# Side-chain swaps in a minibinder against a HAD-IIIA family hydrolase

The target, a HAD-IIIA family hydrolase: MKKIKALLLDLDGTIRRPTSGKFIEDPNDQEPIEEAIKTIKIYHQEGWIIIGITYQGGVAAGHKSLKSAIEEQRKTLEIFPLLSYIYFCPDFEGNLCYGVSRENIDLIHEMHKEFLGQFRKPNCGMISAALKSFKNLSKALMVGDRLEDEEAAKNAGIHFLSADIWRFPPIDREF

The starting binder, 68 residues long: MKVRLGDVEFDLDPANYTEEFLKRFIEKLREVDPGADVDEIERQIRNLPPELAVPVMAGLAERYKRLQ

Here is the predicted structure of the unmutated complex.
Amino acid sequence: MKKIKALLLDLDGTIRRPTSGKFIEDPNDQEPIEEAIKTIKIYHQEGWIIIGITYQGGVAAGHKSLKSAIEEQRKTLEIFPLLSYIYFCPDFEGNLCYGVSRENIDLIHEMHKEFLGQFRKPNCGMISAALKSFKNLSKALMVGDRLEDEEAAKNAGIHFLSADIWRFPPIDREF
Amino acid sequence: MKVRLGDVEFDLDPANYTEEFLKRFIEKLREVDPGADVDEIERQIRNLPPELAVPVMAGLAERYKRLQ
Repeated sequence: MKKIKALLLDLDGTIRRPTSGKFIEDPNDQEPIEEAIKTIKIYHQEGWIIIGITYQGGVAAGHKSLKSAIEEQRKTLEIFPLLSYIYFCPDFEGNLCYGVSRENIDLIHEMHKEFLGQFRKPNCGMISAALKSFKNLSKALMVGDRLEDEEAAKNAGIHFLSADIWRFPPIDREF
Repeated sequence: MKVRLGDVEFDLDPANYTEEFLKRFIEKLREVDPGADVDEIERQIRNLPPELAVPVMAGLAERYKRLQ
């Protein structure tokens, strides 16, 4: 039986940044953080499945539509072909969670009613939903650049590493 | 795996990962970059099992090789 290793990544400030302003408001207003590309490749080569975990407060605040947020995550999957899936929460209360792949949009909050109210970090609903998607999970690591990322990982009972430490792996190291 | 941090070589292998080994690595890191938040780096490394901590330590060592 193959054991699964899951790398869970915050997006904004961890692997991507806006190109023109303070926030990504148009799906094309994003660019990769170059060192994140390198680190993702190393983890993928070592057999880690790589998943995005992001809070999209801009939808809740009315700065972008839910449709635009979904398109934004699909663009991220184009930019990072080694990511397989992105979970995002678009509401202040943490009652909604969407899962985005290249093929599908999943209503995670309908699949995991036990996590209603918990999808917004620092609550661990998004992380917990991701962990439950794997039948034989052996390892998980959450990476992010904010205190709520670390607290969400703690609440989910998994290890955490800050993005600025995670992005500087050795050039010639195999995982 | 052997890496260099400043003038010291570390054999970064999970089998070598002891409290004394980590302390020596952290002290050298503080020496080569006095401006870094080494206490926070140590805290985060200590929260990882050796098989995750060793790659992170290797990456840190490589960072300072490029900066010097």

The target site includes a helical face bearing Glu35, Thr39, Ile42, Tyr43 and Glu46, followed by Trp48 in a loop. Strands contribute Lys139, Leu141, Leu161 and Ser162, a short helix carries Asp164 and Ile165, and other loops add His159, Phe168, Pro169 and Arg173.

All structures and binding outcomes here are computed estimates, and none has been measured. Each mutant is compared with the parent sequence, meaning the best design up to that point.

## Asn47Gln and Leu48Asp

Problem: Do Asn47Gln and Leu48Asp together help or harm binding?

Solution: They are predicted to harm it, so the parent sequence stays. The swaps sit at the end of binder helix 2 and in the following loop. Neither design can be placed reliably on the target, so contacts cannot explain the result.

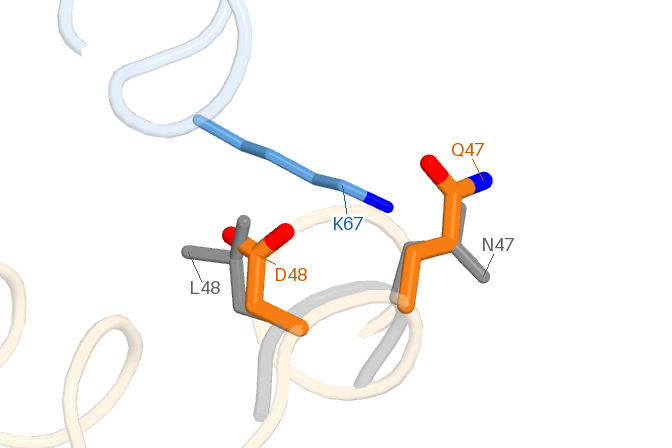
Asn47Gln and Leu48Asp near target Lys67, with the parent overlaid on the mutant's pose, old side chains in gray, new ones in orange and target residues in blue. In every panel, a dashed line is a polar contact in that particular model; only those that persist from model to model count as bonds in the text.

## Leu48Asp and Pro49Gln

Problem: Do Leu48Asp and Pro49Gln give a stronger binder, a weaker binder or no change?

Solution: A weaker binder, by prediction, and both loop swaps are dropped. Again the binding position is uncertain. Both mutants so far contain Asp48, which suggests that a charge is a poor substitute for this leucine, though neither isolates it.

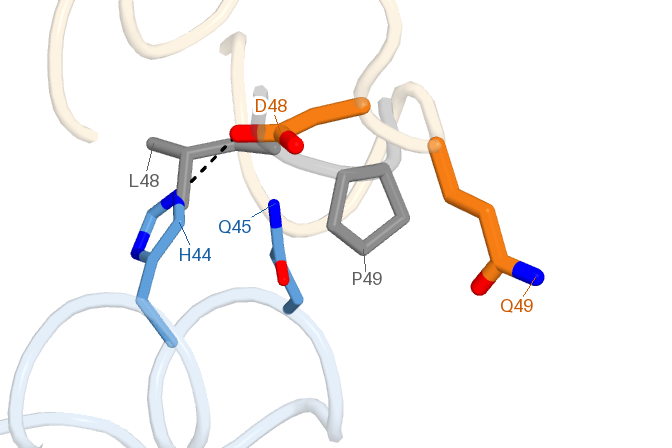
Leu48Asp and Pro49Gln near target His44 and Gln45, with the parent overlaid on the mutant's pose.

## Ala36Leu

Problem: What consequence does Ala36Leu have for binding?

Solution: Predicted binding becomes stronger, and Leu36 is kept. The binder now takes a definite position on the target, yet this loop leucine makes no consistent contact with it. The benefit may be indirect, perhaps from steadying the binder's own loop.

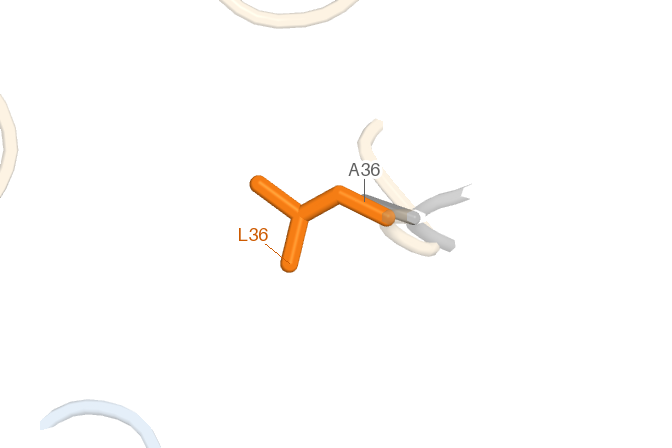
Ala36Leu, with no target residue near enough to draw.

## Pro55Lys

Problem: Could Pro55Lys cost the binder some of its grip?

Solution: No, the modelled grip stays about as before, and the parent sequence stands. In binder helix 3, Pro55 rests against target Phe175. With lysine the binder shifts, and the new side chain meets target Tyr43 and forms a salt bridge with Glu46, apparently an even trade.

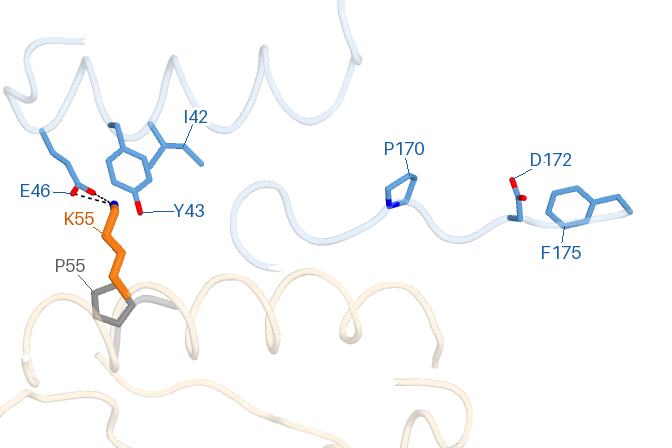
Pro55Lys with target Ile42, Tyr43, Glu46 and Phe175.

## Gln44His

Problem: Does Gln44His help or harm binding?

Solution: It harms predicted binding greatly and is rejected. Gln44, in binder helix 2, hydrogen-bonds to both backbone and side chain of target Ser162 and lies against Ile165. The mutant has no dependable binding position. Histidine's shorter, stiffer side chain probably cannot reproduce the amide's bonding geometry.

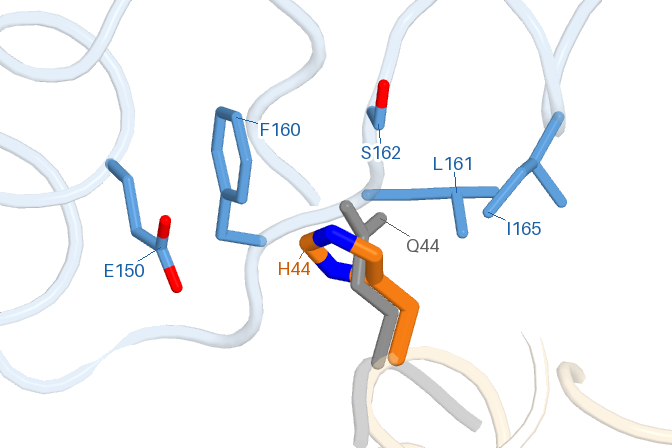
Gln44His with target Leu161, Ser162 and Ile165.

## Pro49Ser and Val56Ile

Problem: Where does the pair Pro49Ser and Val56Ile belong: stronger, weaker or unchanged?

Solution: Weaker, as computed, so neither is kept. In the parent sequence, loop residue Pro49 touches target His159, and Val56 in helix 3 touches target Leu161. The mutant no longer docks convincingly. Serine may loosen the loop or isoleucine may crowd the interface, but their effects cannot be separated.

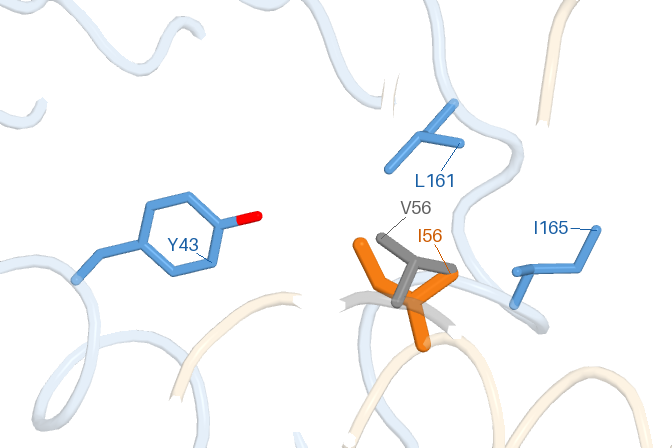
Val56Ile with target Tyr43, Leu161 and Ile165.

## Glu40Arg

Problem: What does Glu40Arg do to binding?

Solution: Binding is predicted to strengthen, and Arg40 joins the parent sequence. Glu40, in binder helix 2, sits near another negative charge, target Glu150. Arginine instead forms a salt bridge with target Asp164 and a hydrogen bond to Ser162. Replacing repulsion with attraction seems to outweigh the loss of binder Gln44's bond to that serine's side chain.

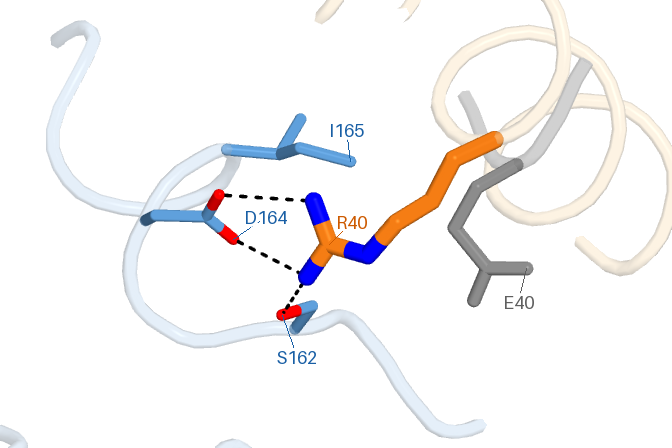
Glu40Arg with target Ser162, Asp164 and Ile165.

## Leu52Val

Problem: Could Leu52Val cost the binder some of its hold?

Solution: Yes, the predicted hold loosens, so Leu52 stays. From binder helix 3, leucine reaches target Trp48 and Phe175, whereas valine meets Trp48 and Leu141. The binder shifts, gaining contacts through its residues 36, 40 and 44 but losing those of Met1 and Ala58 with target Ile171 and of Pro55 with target Phe175. Valine may be too short to support the parent's arrangement.

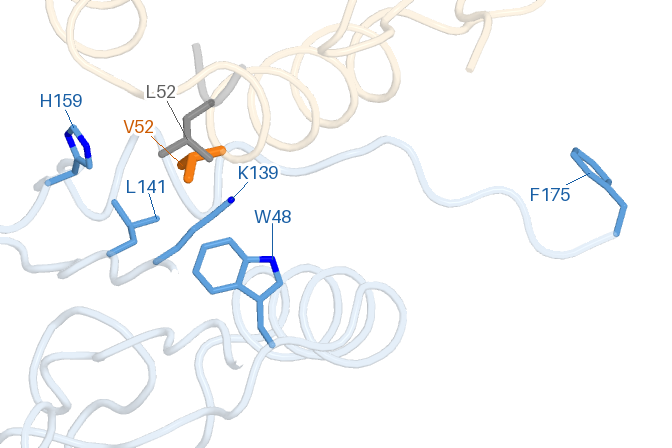
Leu52Val with target Trp48, Leu141 and Phe175.

## Gly59Arg

Problem: Is Gly59Arg a help or a harm to binding?

Solution: A help, in the prediction, and Arg59 is carried forward. Gly59, in binder helix 3, only grazes the target loop from Phe168 to Ile171. Arginine lies against target Ile42 and Tyr43 and hydrogen-bonds to the backbone of Trp166, so both its long stem and its polar tip appear useful. The binder moves, giving up contacts with target Ile171 and Phe175, while its Asp33 pairs with target Arg173 and its Leu52 reaches target His159.

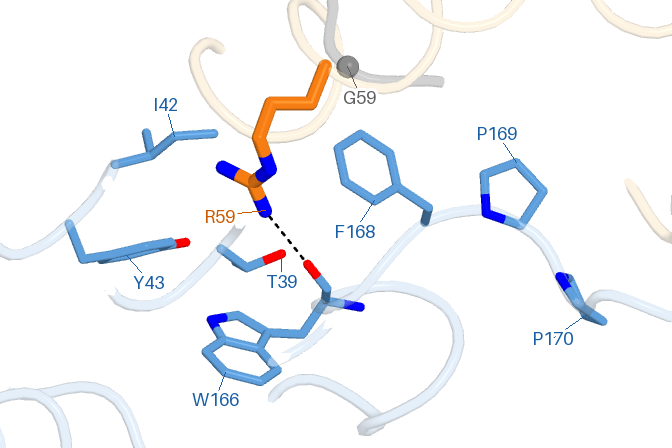
Gly59Arg with target Ile42, Tyr43, Trp166 and Phe168.

## Arg59Phe

Problem: Does Arg59Phe count as a stronger binder, a weaker binder or no change?

Solution: A weaker binder is predicted, and Arg59 remains. Phenylalanine still touches target Ile42 and Tyr43 and adds Thr39, but it cannot hydrogen-bond to the Trp166 backbone. Bulk alone therefore seems not to account for arginine's advantage.

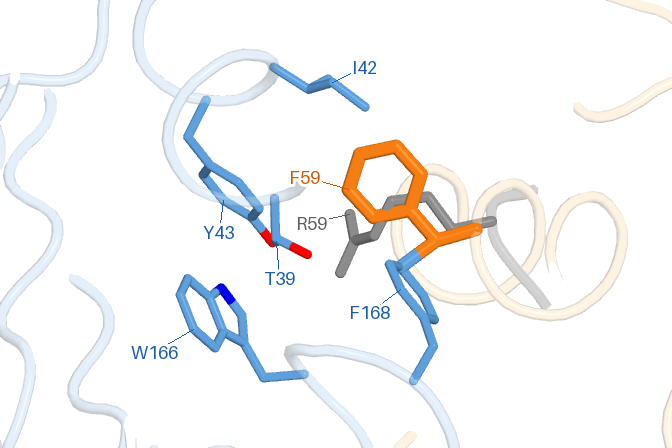
Arg59Phe with target Thr39, Ile42, Tyr43 and Trp166.

## Glu51Val

Problem: How does Glu51Val affect binding?

Solution: Computed binding becomes weaker, and the swap is discarded. Both side chains, early in binder helix 3, lie against target Lys139, so the contacts do not explain the difference. Glutamate's charge may suit the lysine even without a salt bridge.

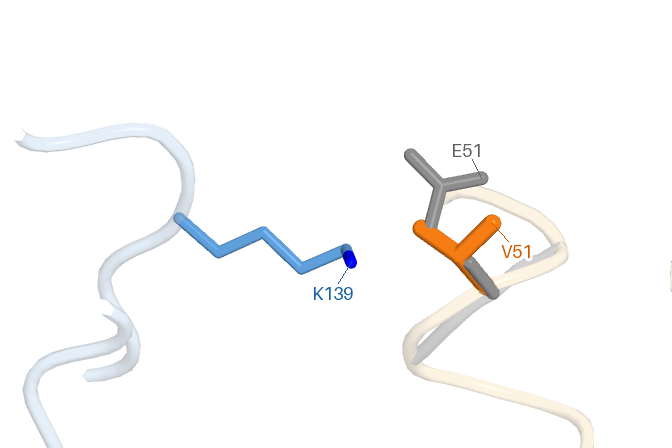
Glu51Val with target Lys139.

## Pro55Met and Leu60Ile

Problem: Could Pro55Met and Leu60Ile cost the binder some grip?

Solution: No, the modelled grip tightens, and both helix 3 swaps are kept. Neither old residue consistently touches the target in this parent sequence. Met55 now reaches target Tyr43 and Glu46, and Ile60 meets target Phe168. Binder Glu51 gains a salt bridge to target Lys139, and binder Arg59 trades contact with target Ile42 for a salt bridge to Glu35 and a hydrogen bond to Thr39. Binder Leu52 leaves target His159. The added packing and polar bonds plausibly help, but the credit belongs to the pair.

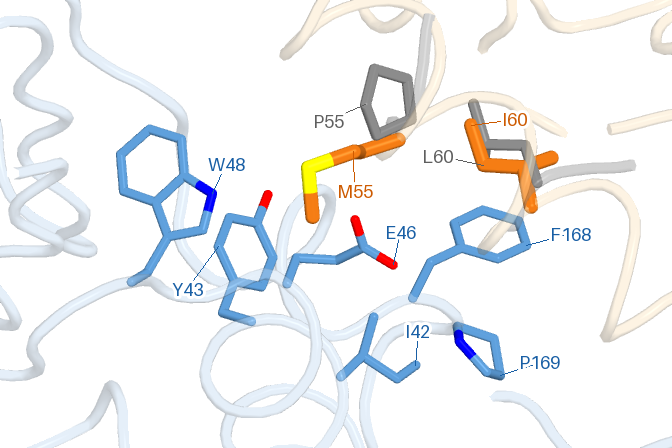
Pro55Met and Leu60Ile with target Tyr43, Glu46 and Phe168.

## Val56Pro and Arg63Tyr

Problem: Do Val56Pro and Arg63Tyr help or harm binding?

Solution: They are expected to help, and both enter the parent sequence. In binder helix 3, Val56 merely brushes target Tyr43, Leu161 and Ile165, whereas proline settles against Leu161. Tyr63 keeps arginine's contact with target Phe168 and adds Pro169, both natural partners for an aromatic ring. Binder Leu48 and Leu52 gain target His159 and binder Met1 gains target Glu46, although Glu51's salt bridge and Leu52's contact with target Leu141 disappear. Either swap, or both, could be responsible.

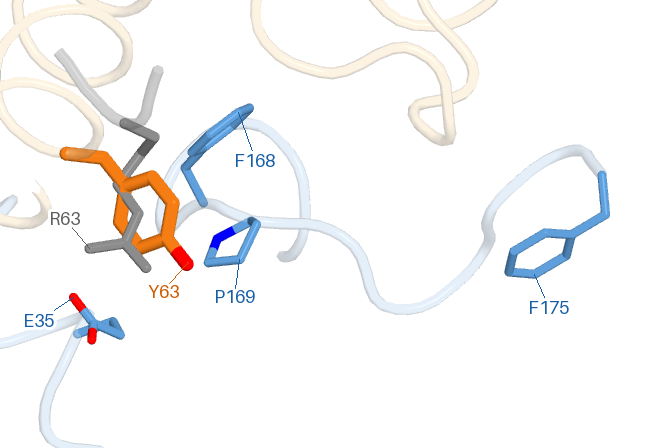
Arg63Tyr with target Glu35, Phe168, Pro169 and Phe175.

## Ile60Leu

Problem: Which bin suits Ile60Leu: stronger, weaker or unchanged?

Solution: Weaker, by prediction, so Ile60 stays. This reversal isolates position 60 and supports isoleucine in the present background. Both isomers touch target Phe168, so shape may matter through how it seats the binder. With leucine, binder Met1 leaves target Glu46, and binder Arg40 leaves target Ile165 and replaces Gln44 in bonding to the side chain of target Ser162.

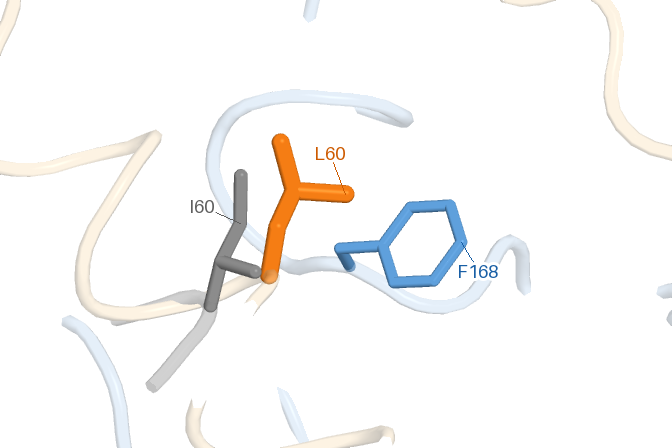
Ile60Leu with target Phe168.

## Gly35Glu

Problem: What consequence does Gly35Glu have for binding?

Solution: Essentially none is predicted, and the parent sequence is retained. Gly35, in a binder loop, skims target Arg173, and glutamate finds no lasting partner despite its complementary charge. Binder Asp33 loses its salt bridge to that arginine without evident cost.

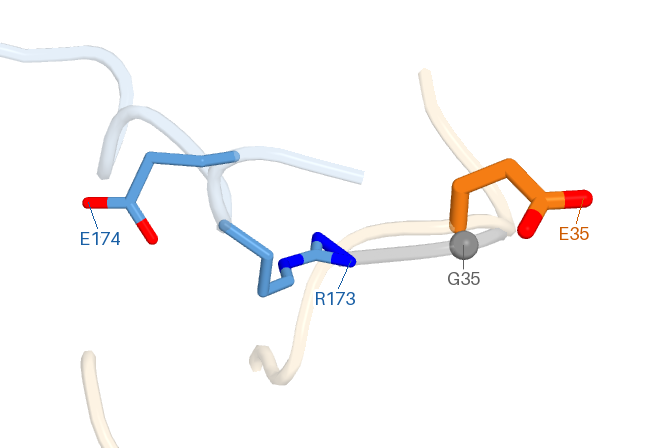
Gly35Glu with target Arg173 and Glu174.

## Gln44Trp

Problem: Could Gln44Trp cost the binder some of its grip?

Solution: Yes, the predicted grip loosens sharply, and Gln44 is kept. The glutamine fits against target Leu161 and Ile165 while bonding to the backbone and side chain of Ser162. With tryptophan, no trustworthy binding position emerges. Like histidine, it probably cannot match the amide's fit and hydrogen bonds.

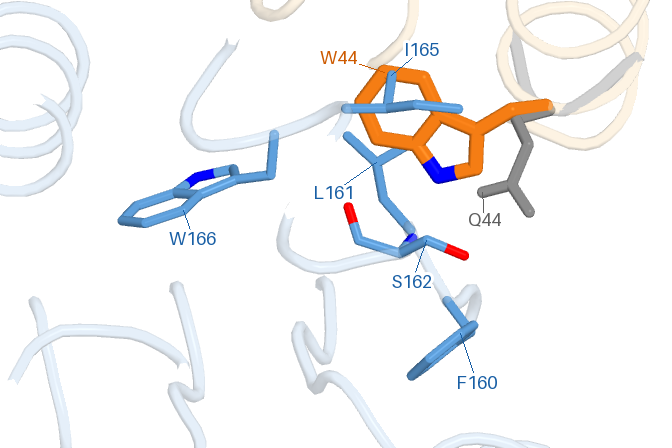
Gln44Trp overlaid on the parent's pose, with target Leu161, Ser162 and Ile165.

## What this target wants from a binder

The best design carries Ala36Leu, Glu40Arg, Pro55Met, Val56Pro, Gly59Arg, Leu60Ile and Arg63Tyr. It is predicted to bind far better than the start, through a confidently modelled interface.

Its sequence: MKVRLGDVEFDLDPANYTEEFLKRFIEKLREVDPGLDVDRIERQIRNLPPELAVMPMARIAEYYKRLQ

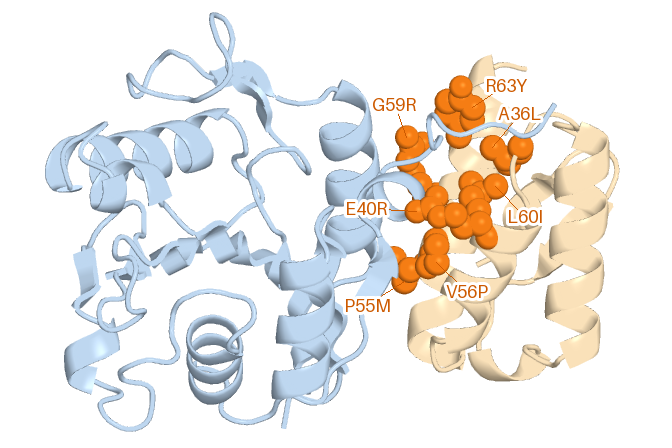
The whole final complex, with the target in pale blue, the binder in pale orange and side chains that differ from the start as orange spheres.

The predictions favor polar anchors on the binder: Gln44 for target Ser162, Arg40 for target Asp164, and Arg59 for target Glu35, Thr39 and the backbone of Arg167 and Phe168. They also prefer glutamate to valine at binder position 51, beside target Lys139.

Around these anchors they favor closely fitted nonpolar and aromatic side chains. Binder Leu48, Pro49 and Leu52 gather at target His159, with Leu52 also reaching Trp48. Binder Met55 covers the target's Ile42, Tyr43 and Glu46, and binder Pro56 meets target Leu161. Binder Leu36, Ile60, Tyr63 and Tyr64 surround target Phe168. Met55, Pro56 and Tyr63 have support only from paired swaps.

Above all, the predictions argue against aromatic rings at binder position 44. They also disfavor a negative charge at 40, shortening Leu52, replacing Arg59 with nonpolar bulk, leucine at 60 and, less certainly, polar replacements at 48 and 49.